Design review of a minibinder for ribosomal protein uS9

An arginine reaches out from the middle of this site, on an exposed sheet it shares with other basic, aromatic and small nonpolar side chains. The target is small ribosomal subunit protein uS9, and the binder is a 93-residue helical minibinder. All structures and changes in binding described here are computed, and none has been measured.

Target sequence: MVKARKEPVNAVQVFGRKKTATAVAYCKRGKGLLRVNGRPLDQIEPKVLQYKLQEPLLLLGKEKFAGVDIRIRVSGGGHVAQIYAIRQAISKALVSFYQKYVDEASRKELKDILTQYDRTLLVADPRRCEPKKFGGPGARARYQKSYR

Starting binder: SEEFEAAFRALMELLFEAEDGEVDDEEVEEAIRRFIRASGSNYDYEAFIRLFRIGRGNEEAMDALQILLMRIYQGRFDEADERLLRRLIRRAQ

The binder initially lays helices 1 and 4 across the sheet, surrounding that arginine, target R73, with its own M12, F16, E19, D63, Q66 and M70. Every swap is made in the binder, and each trial builds on the running best.

Trial 1. The swaps are F4M, E5T and Y73V. Binder F4 has no lasting contact, E5 grazes target R17, and Y73 hydrogen-bonds to that arginine. Predicted affinity falls sharply. None of the new residues holds the target, and the binder moves. Losing the tyrosine's hydrogen bond is a plausible cause, though it is not tested alone.

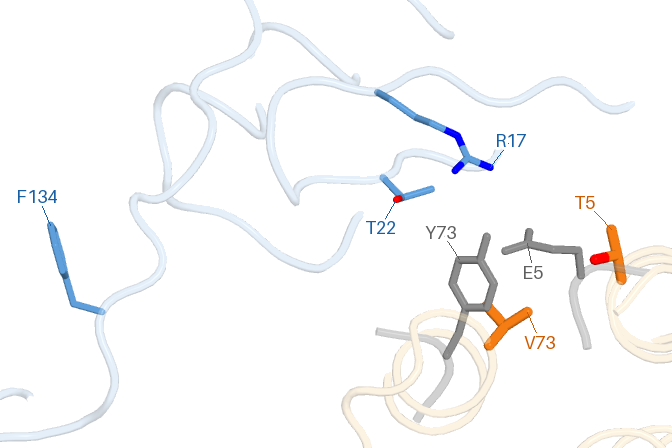
Y73V and E5T near target R17, T22 and F134, with old side chains gray, new ones orange and target residues blue. Throughout, dashed lines are the polar contacts of just the one model drawn; a bond that most other predictions lack is treated as absent in the text.

Trial 2. R9Q, E13F and F16Y alter helix 1. Binder R9 and E13 make backbone hydrogen bonds with target Q13, R9 also rests on target F15, and F16 lies against target Y26, R71 and R73. In the running best, these swaps shift modelled binding very unfavorably. Binder Q9 keeps the old contacts, F13 reaches target Y26, and Y16 bonds to the backbone of target V24 and R73. The binder shifts, but these contacts do not explain the loss.

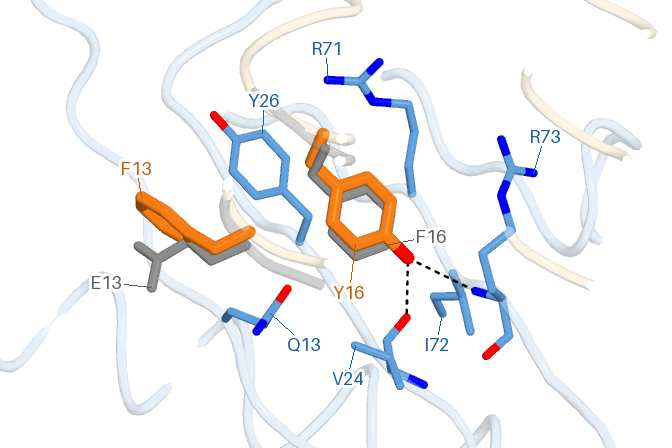
F16Y and E13F with target Q13, V24, Y26, R71 and R73.

Trial 3. F16Q replaces the ring lying against target Y26, R71 and R73, while D44H and E79D change residues without lasting contacts. The variant is predicted to bind far less avidly than the running best. Binder Q16 keeps target Y26 and hydrogen-bonds to target R71, but it loses target R73, as do binder M12 and Q66. An amide probably cannot replace a broad ring among these arginines.

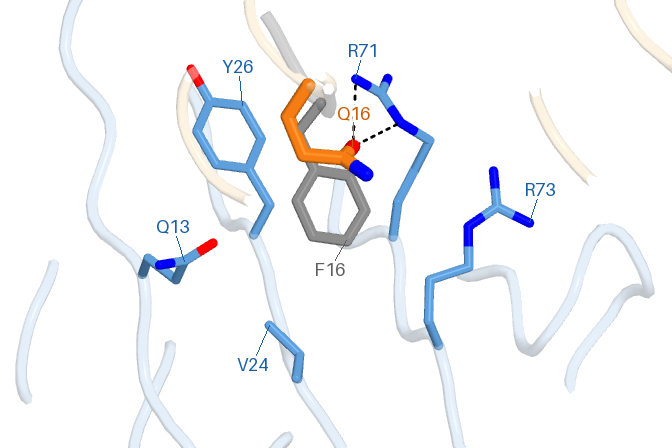
F16Q with target V24, Y26, R71 and R73.

Trial 4. Next come E22M, E27L and R86A. Binder E22 brushes target A4, R5 and K6, E27 forms a salt bridge with target R5, and R86 makes no lasting contact. Computed affinity holds roughly level, and the swaps are not kept. The bridge goes, while binder M22 meets target K6 and E7 and binder V23 meets target R5. This peripheral charge pair seems replaceable.

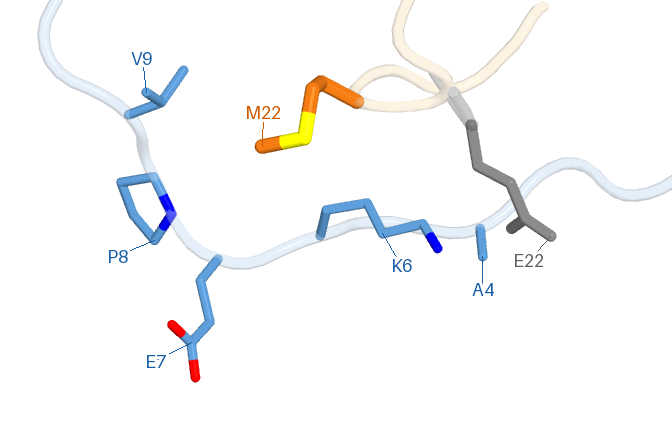
E22M beside target K6 and E7, with the old binder laid onto the new pose.

Trial 5. F16H changes the ring beside target Y26, R71 and R73. It comes with V23I, where valine skims target A4, and Y43K, outside the interface. Together they move predicted binding strongly in the unfavorable direction. Binder H16 keeps target Y26 and gains a backbone bond with target R71, but neither it nor binder M12 holds target R73. Imidazole may be too small and polar here.

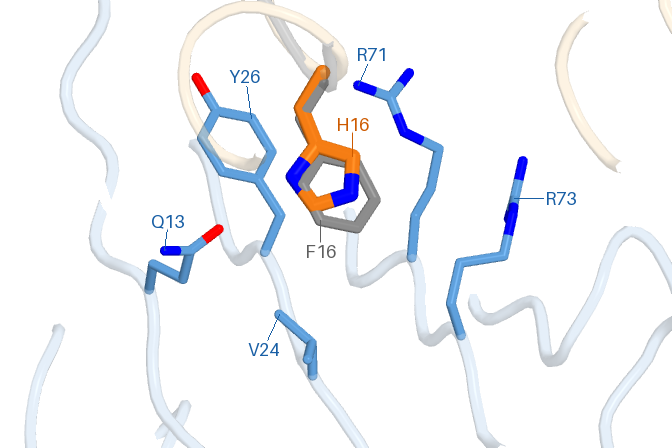
F16H with target V24, Y26, R71 and R73.

Trial 6. The swaps are E19D, I67S and E79Q. Binder E19 bridges target R71 and R73, I67 lightly touches target N37, R73 and V74, and E79 has no steady partner. This variant is expected to bind less avidly than the running best. Binder D19 only grazes target R71, S67 loses contact, and the binder moves. Aspartate keeps the charge but, one carbon shorter, apparently lacks the reach.

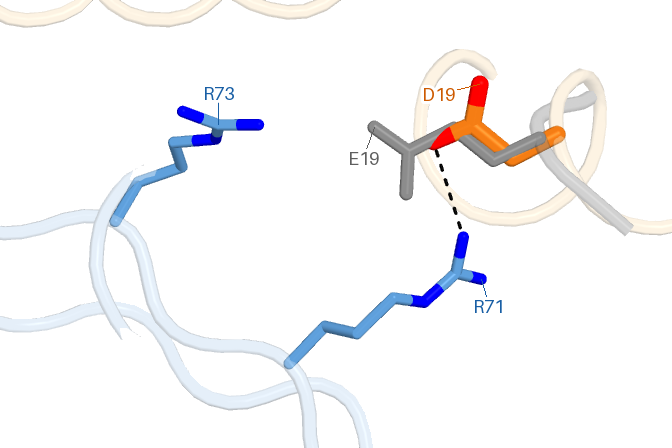
E19D with target R71 and R73.

Trial 7. F16R, Q74L and E79Q are combined. Binder F16 adjoins target Y26, R71 and R73, Q74 hydrogen-bonds to target T20, T22, S75 and G76, and E79 lies outside the interface. Predicted affinity drops steeply. No reliable complex emerges, so new contacts are unknown. Placing arginine among arginines and removing a hydrogen-bonding amide could each contribute.

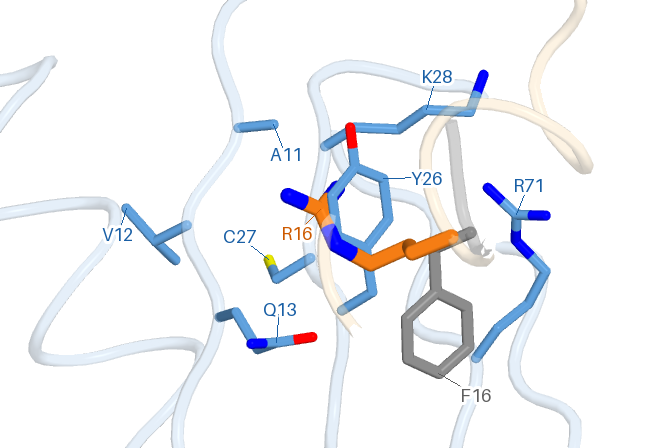
F16R near target Y26, K28 and R71, with the variant laid onto the earlier pose.

Trial 8. The swaps are E13F, I54A and Q66M. Binder E13 makes a backbone bond with target Q13, I54 has no lasting contact, and Q66 leans on and hydrogen-bonds to target R73. They shift predicted binding favorably, and the variant becomes the running best. Binder F13 keeps the backbone bond and covers target A11, Q13 and Y26, while M66 lies along target R73 without a hydrogen bond. Extra nonpolar contact may help, but no single swap can take the credit.

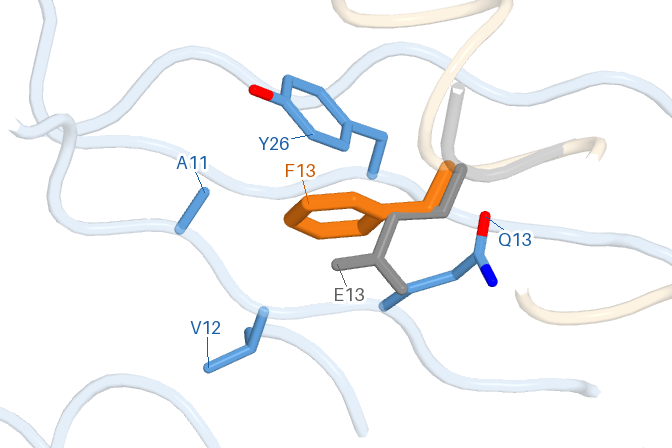
E13F with target A11, V12, Q13 and Y26.

Trial 9. F13E reverts the ring covering target A11, Q13 and Y26. E19L replaces the acid bridging target R71 and R73, and E22Q changes a residue skimming target A4 and K6. The variant is predicted to bind about as well as the running best and is set aside. Binder E13 still reaches target Q13 and Y26, so the ring looks dispensable. Binder L19 only brushes the arginines, but the binder shifts and its E59 pairs with target R71, perhaps compensating.

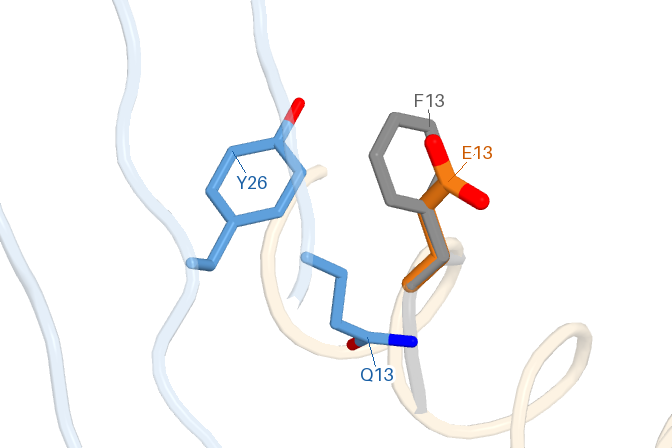
F13E with target Q13 and Y26, with the old binder laid onto the new pose.

Trial 10. This trial makes F8M, M70Y and Y73E. Binder F8 rests on target F15 and V24, M70 spans target T22, R73, V74 and S75, and Y73 bonds to target R17. Modelled affinity worsens greatly, and the binder cannot be placed with confidence. Tyrosine may crowd position 70, but three interface residues change at once and the cause stays open.

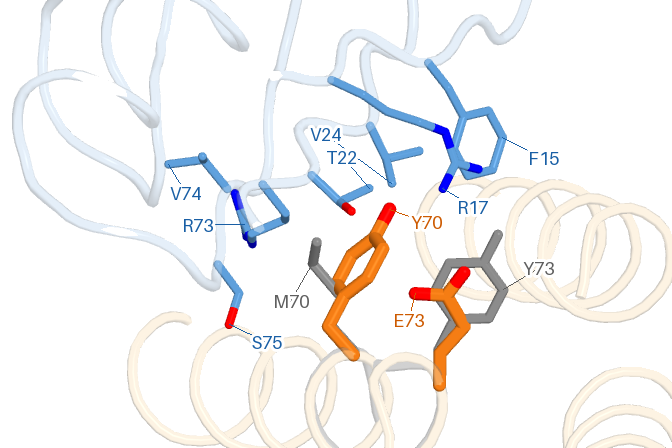
M70Y and Y73E near target R17, T22, R73 and S75, with the variant laid onto the earlier pose.

Trial 11. The swaps are F16L, E19M and D63V. Binder F16 now touches target V24, Y26, R71 and R73, E19 bridges both arginines, and D63 bridges target R73. The swaps push predicted binding far in the unfavorable direction, with no dependable binding mode. Removing the ring and both acids probably leaves these arginines without suitable partners.

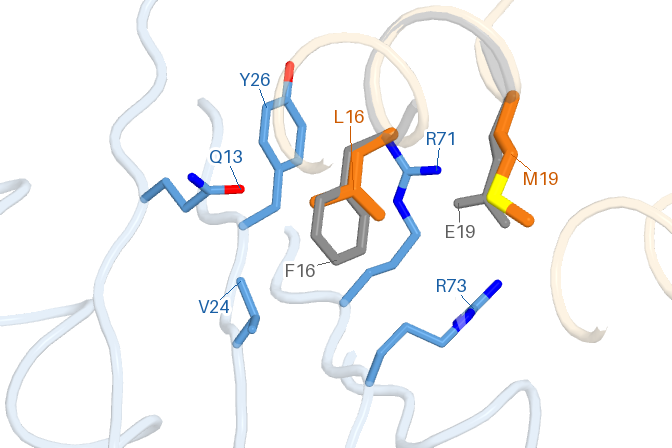
F16L and E19M near target Y26, R71 and R73, with the variant laid onto the earlier pose.

Trial 12. M12V, E19D and E22M are tried together. Binder M12 touches target R73, E19 pairs with target R71 and R73, and E22 brushes target A4 and K6. Binding is expected to be much less avid than for the running best. Binder M22 finds target P8 and V9, but V12 and D19 make only glancing contacts and the binder moves. Both shortened side chains seem to fall short of target R73.

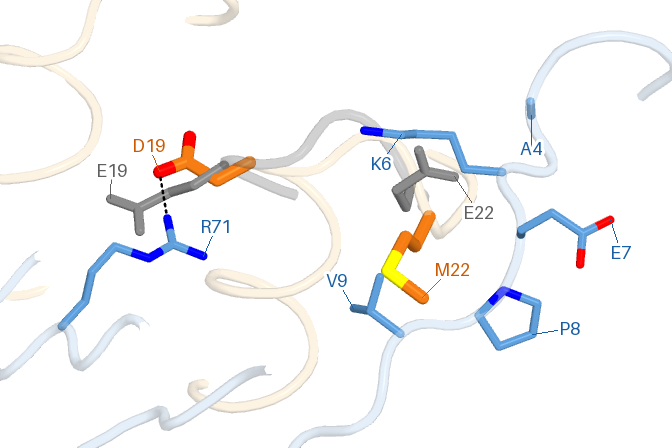
E22M and E19D near target P8, V9 and R71, with the old binder laid onto the new pose.

Trial 13. The swaps are F8L, E17T and E19P. Binder F8 sits against target F15 and V24, E17 against target Y26, and E19 bridges target R71 and R73. Predicted affinity declines heavily, and no trustworthy complex forms. Proline removes the charge and may distort helix 1, although the other swaps could share the blame.

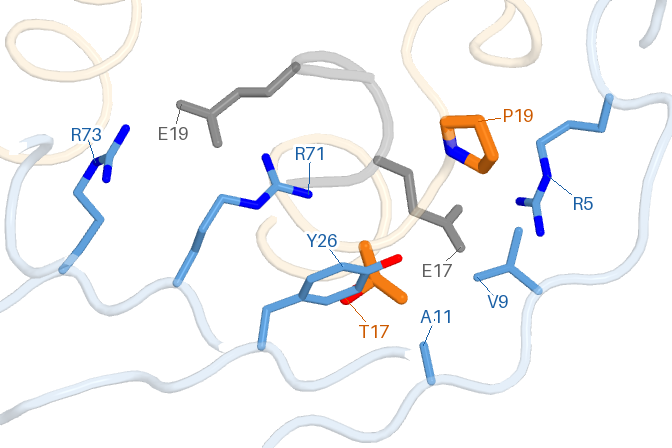
E17T and E19P near target Y26, R71 and R73, with the variant laid onto the earlier pose.

Trial 14. R9E, M12L and F13Y all fall in helix 1. Binder R9 contacts target Q13 and F15, M12 target R73, and F13 target A11, Q13 and Y26. Modelled binding shifts unfavorably. Binder E9 keeps the old contacts, but L12 meets target V24 instead of R73, Y13 loses target A11, and F8 leaves target V24. The helix may seat less well in its shifted position.

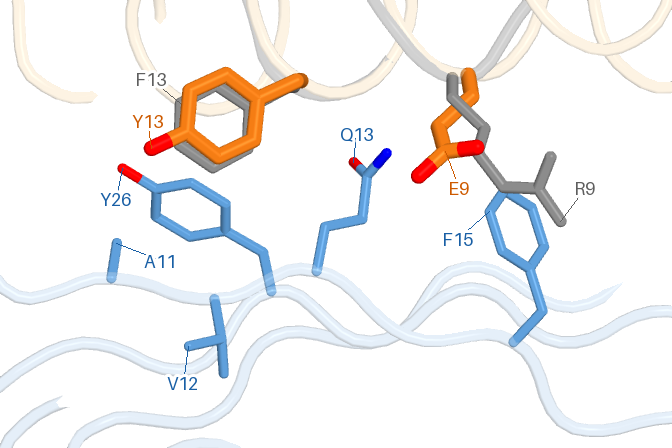
F13Y and R9E with target A11, Q13, F15 and Y26.

Trial 15. The swaps are F16Y, E17Q and E22D. Binder F16 lies among target V24, Y26, R71 and R73, E17 touches target Y26, and E22 skims target A4 and K6. The variant is predicted to bind more avidly and becomes the running best. Binder Y16 keeps the ring contacts with target Y26, R71 and R73 and hydrogen-bonds to the backbone of target V24, R71 and R73. Binder Q17 stays on target Y26, D22 meets target V9, and I67 takes over from M12 against target R73. The added hydroxyl may help, but F16Y also appears in trial 2, so any benefit seems to depend on its surroundings.

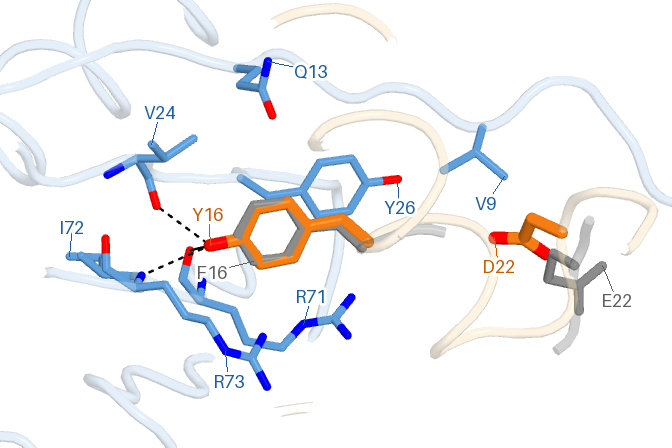
F16Y and E22D with target V9, V24, Y26, R71 and R73.

Trial 16. R9Q, L11A and M70I come next. Binder R9 contacts target Q13 and F15 near the like charge of target R17, L11 has no lasting contact, and M70 lies on target R73, V74 and S75. Computed affinity is essentially maintained, and the running best stands. Binder Q9 keeps target Q13 and F15, I70 trades target V74 for V24, and Q74 loosens its hold on target S75. Both interface swaps appear tolerable.

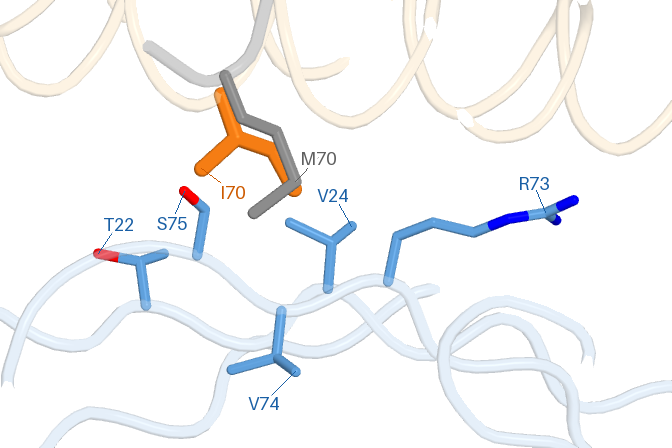
M70I with target V24, R73, V74 and S75.

Trial 17. The swaps are E5D, E19T and Y73F. Binder E5 grazes target R17, E19 bridges target R71 and R73, and Y73 hydrogen-bonds to target R17. Predicted binding takes a large unfavorable turn. The binder moves, D5 loses contact, T19 only brushes target R71, and F73 only brushes target R17. The missing hydroxyl, the missing bridges or both may be responsible.

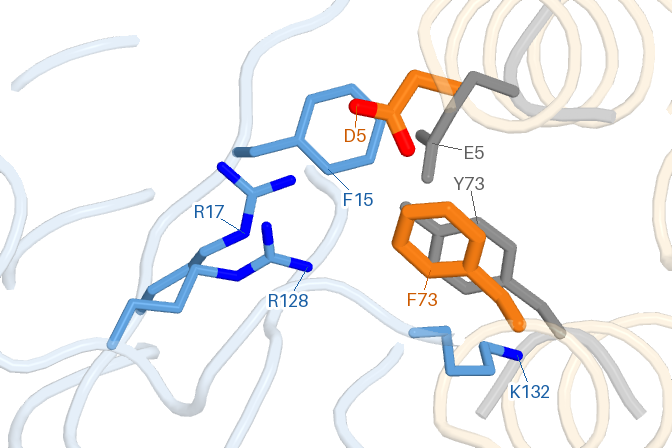
Y73F and E5D near target F15, R17, R128 and K132.

Trial 18. D24E, M66Y and Y73I are combined. Binder D24 has no steady partner, M66 lies along target R73, and Y73 bonds to target R17. The variant is predicted to bind far less avidly than the running best. Binder I73 makes no lasting contact, and Y66 stays on target R73 while Y16 and I67 no longer press against it. The lost hydrogen bond and crowding by the new ring are both plausible causes.

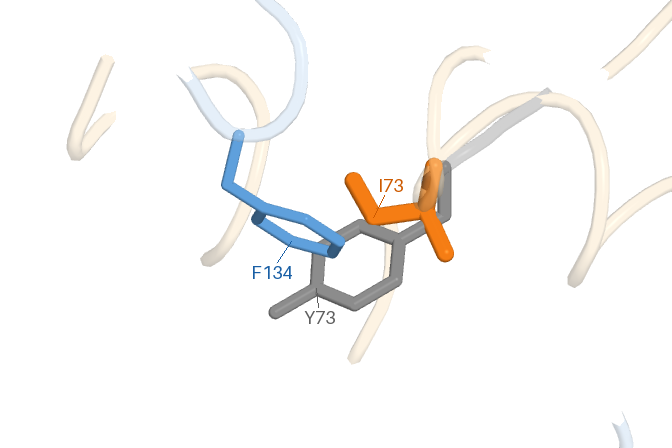
Y73I near target F134, with the old binder laid onto the new pose.

The best design overall comes from trial 15 and carries E13F, F16Y, E17Q, E22D, I54A and Q66M. It is predicted to bind better than the start, with a confidently modelled interface.

Final binder: SEEFEAAFRALMFLLYQAEDGDVDDEEVEEAIRRFIRASGSNYDYEAFIRLFRAGRGNEEAMDALMILLMRIYQGRFDEADERLLRRLIRRAQ

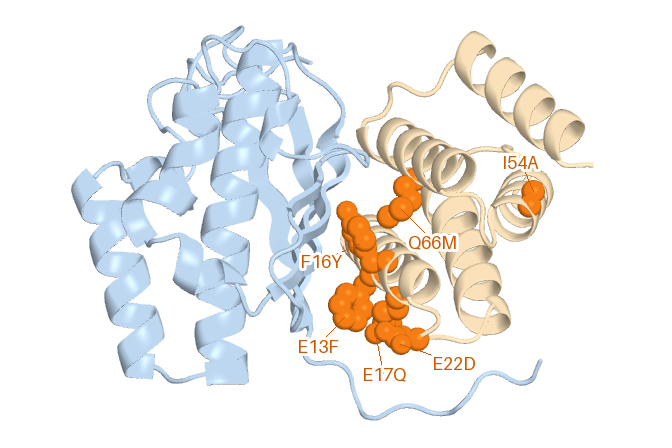
The final complex, with the target pale blue, the binder pale orange and side chains that differ from the start as orange spheres.

The predictions favor a binder that surrounds target R71 and R73 with a broad ring, acids and nonpolar chains, though no swap is tested alone. Binder position 16 suits phenylalanine or tyrosine; variants with glutamine, histidine, arginine or leucine there all fare much worse. Glutamate at 19 and aspartate at 63 supply the salt bridges. Shorter residues at 19 are best avoided, and leucine is tolerated in a variant where another acid reaches target R71. Methionine at 66 and methionine or isoleucine at 70 suit the flanks of target R73.

Farther out, the predictions favor keeping binder Y73 for its hydrogen bond to target R17, since every replacement accompanies a large loss. On thinner evidence, they favor binder Q74 beside target T22 and S75, F8 over target F15 and V24, and M12 over branched substitutes. Binder positions 9, 13 and 22 allow more variety, and changes there are best judged by whether the central contacts survive.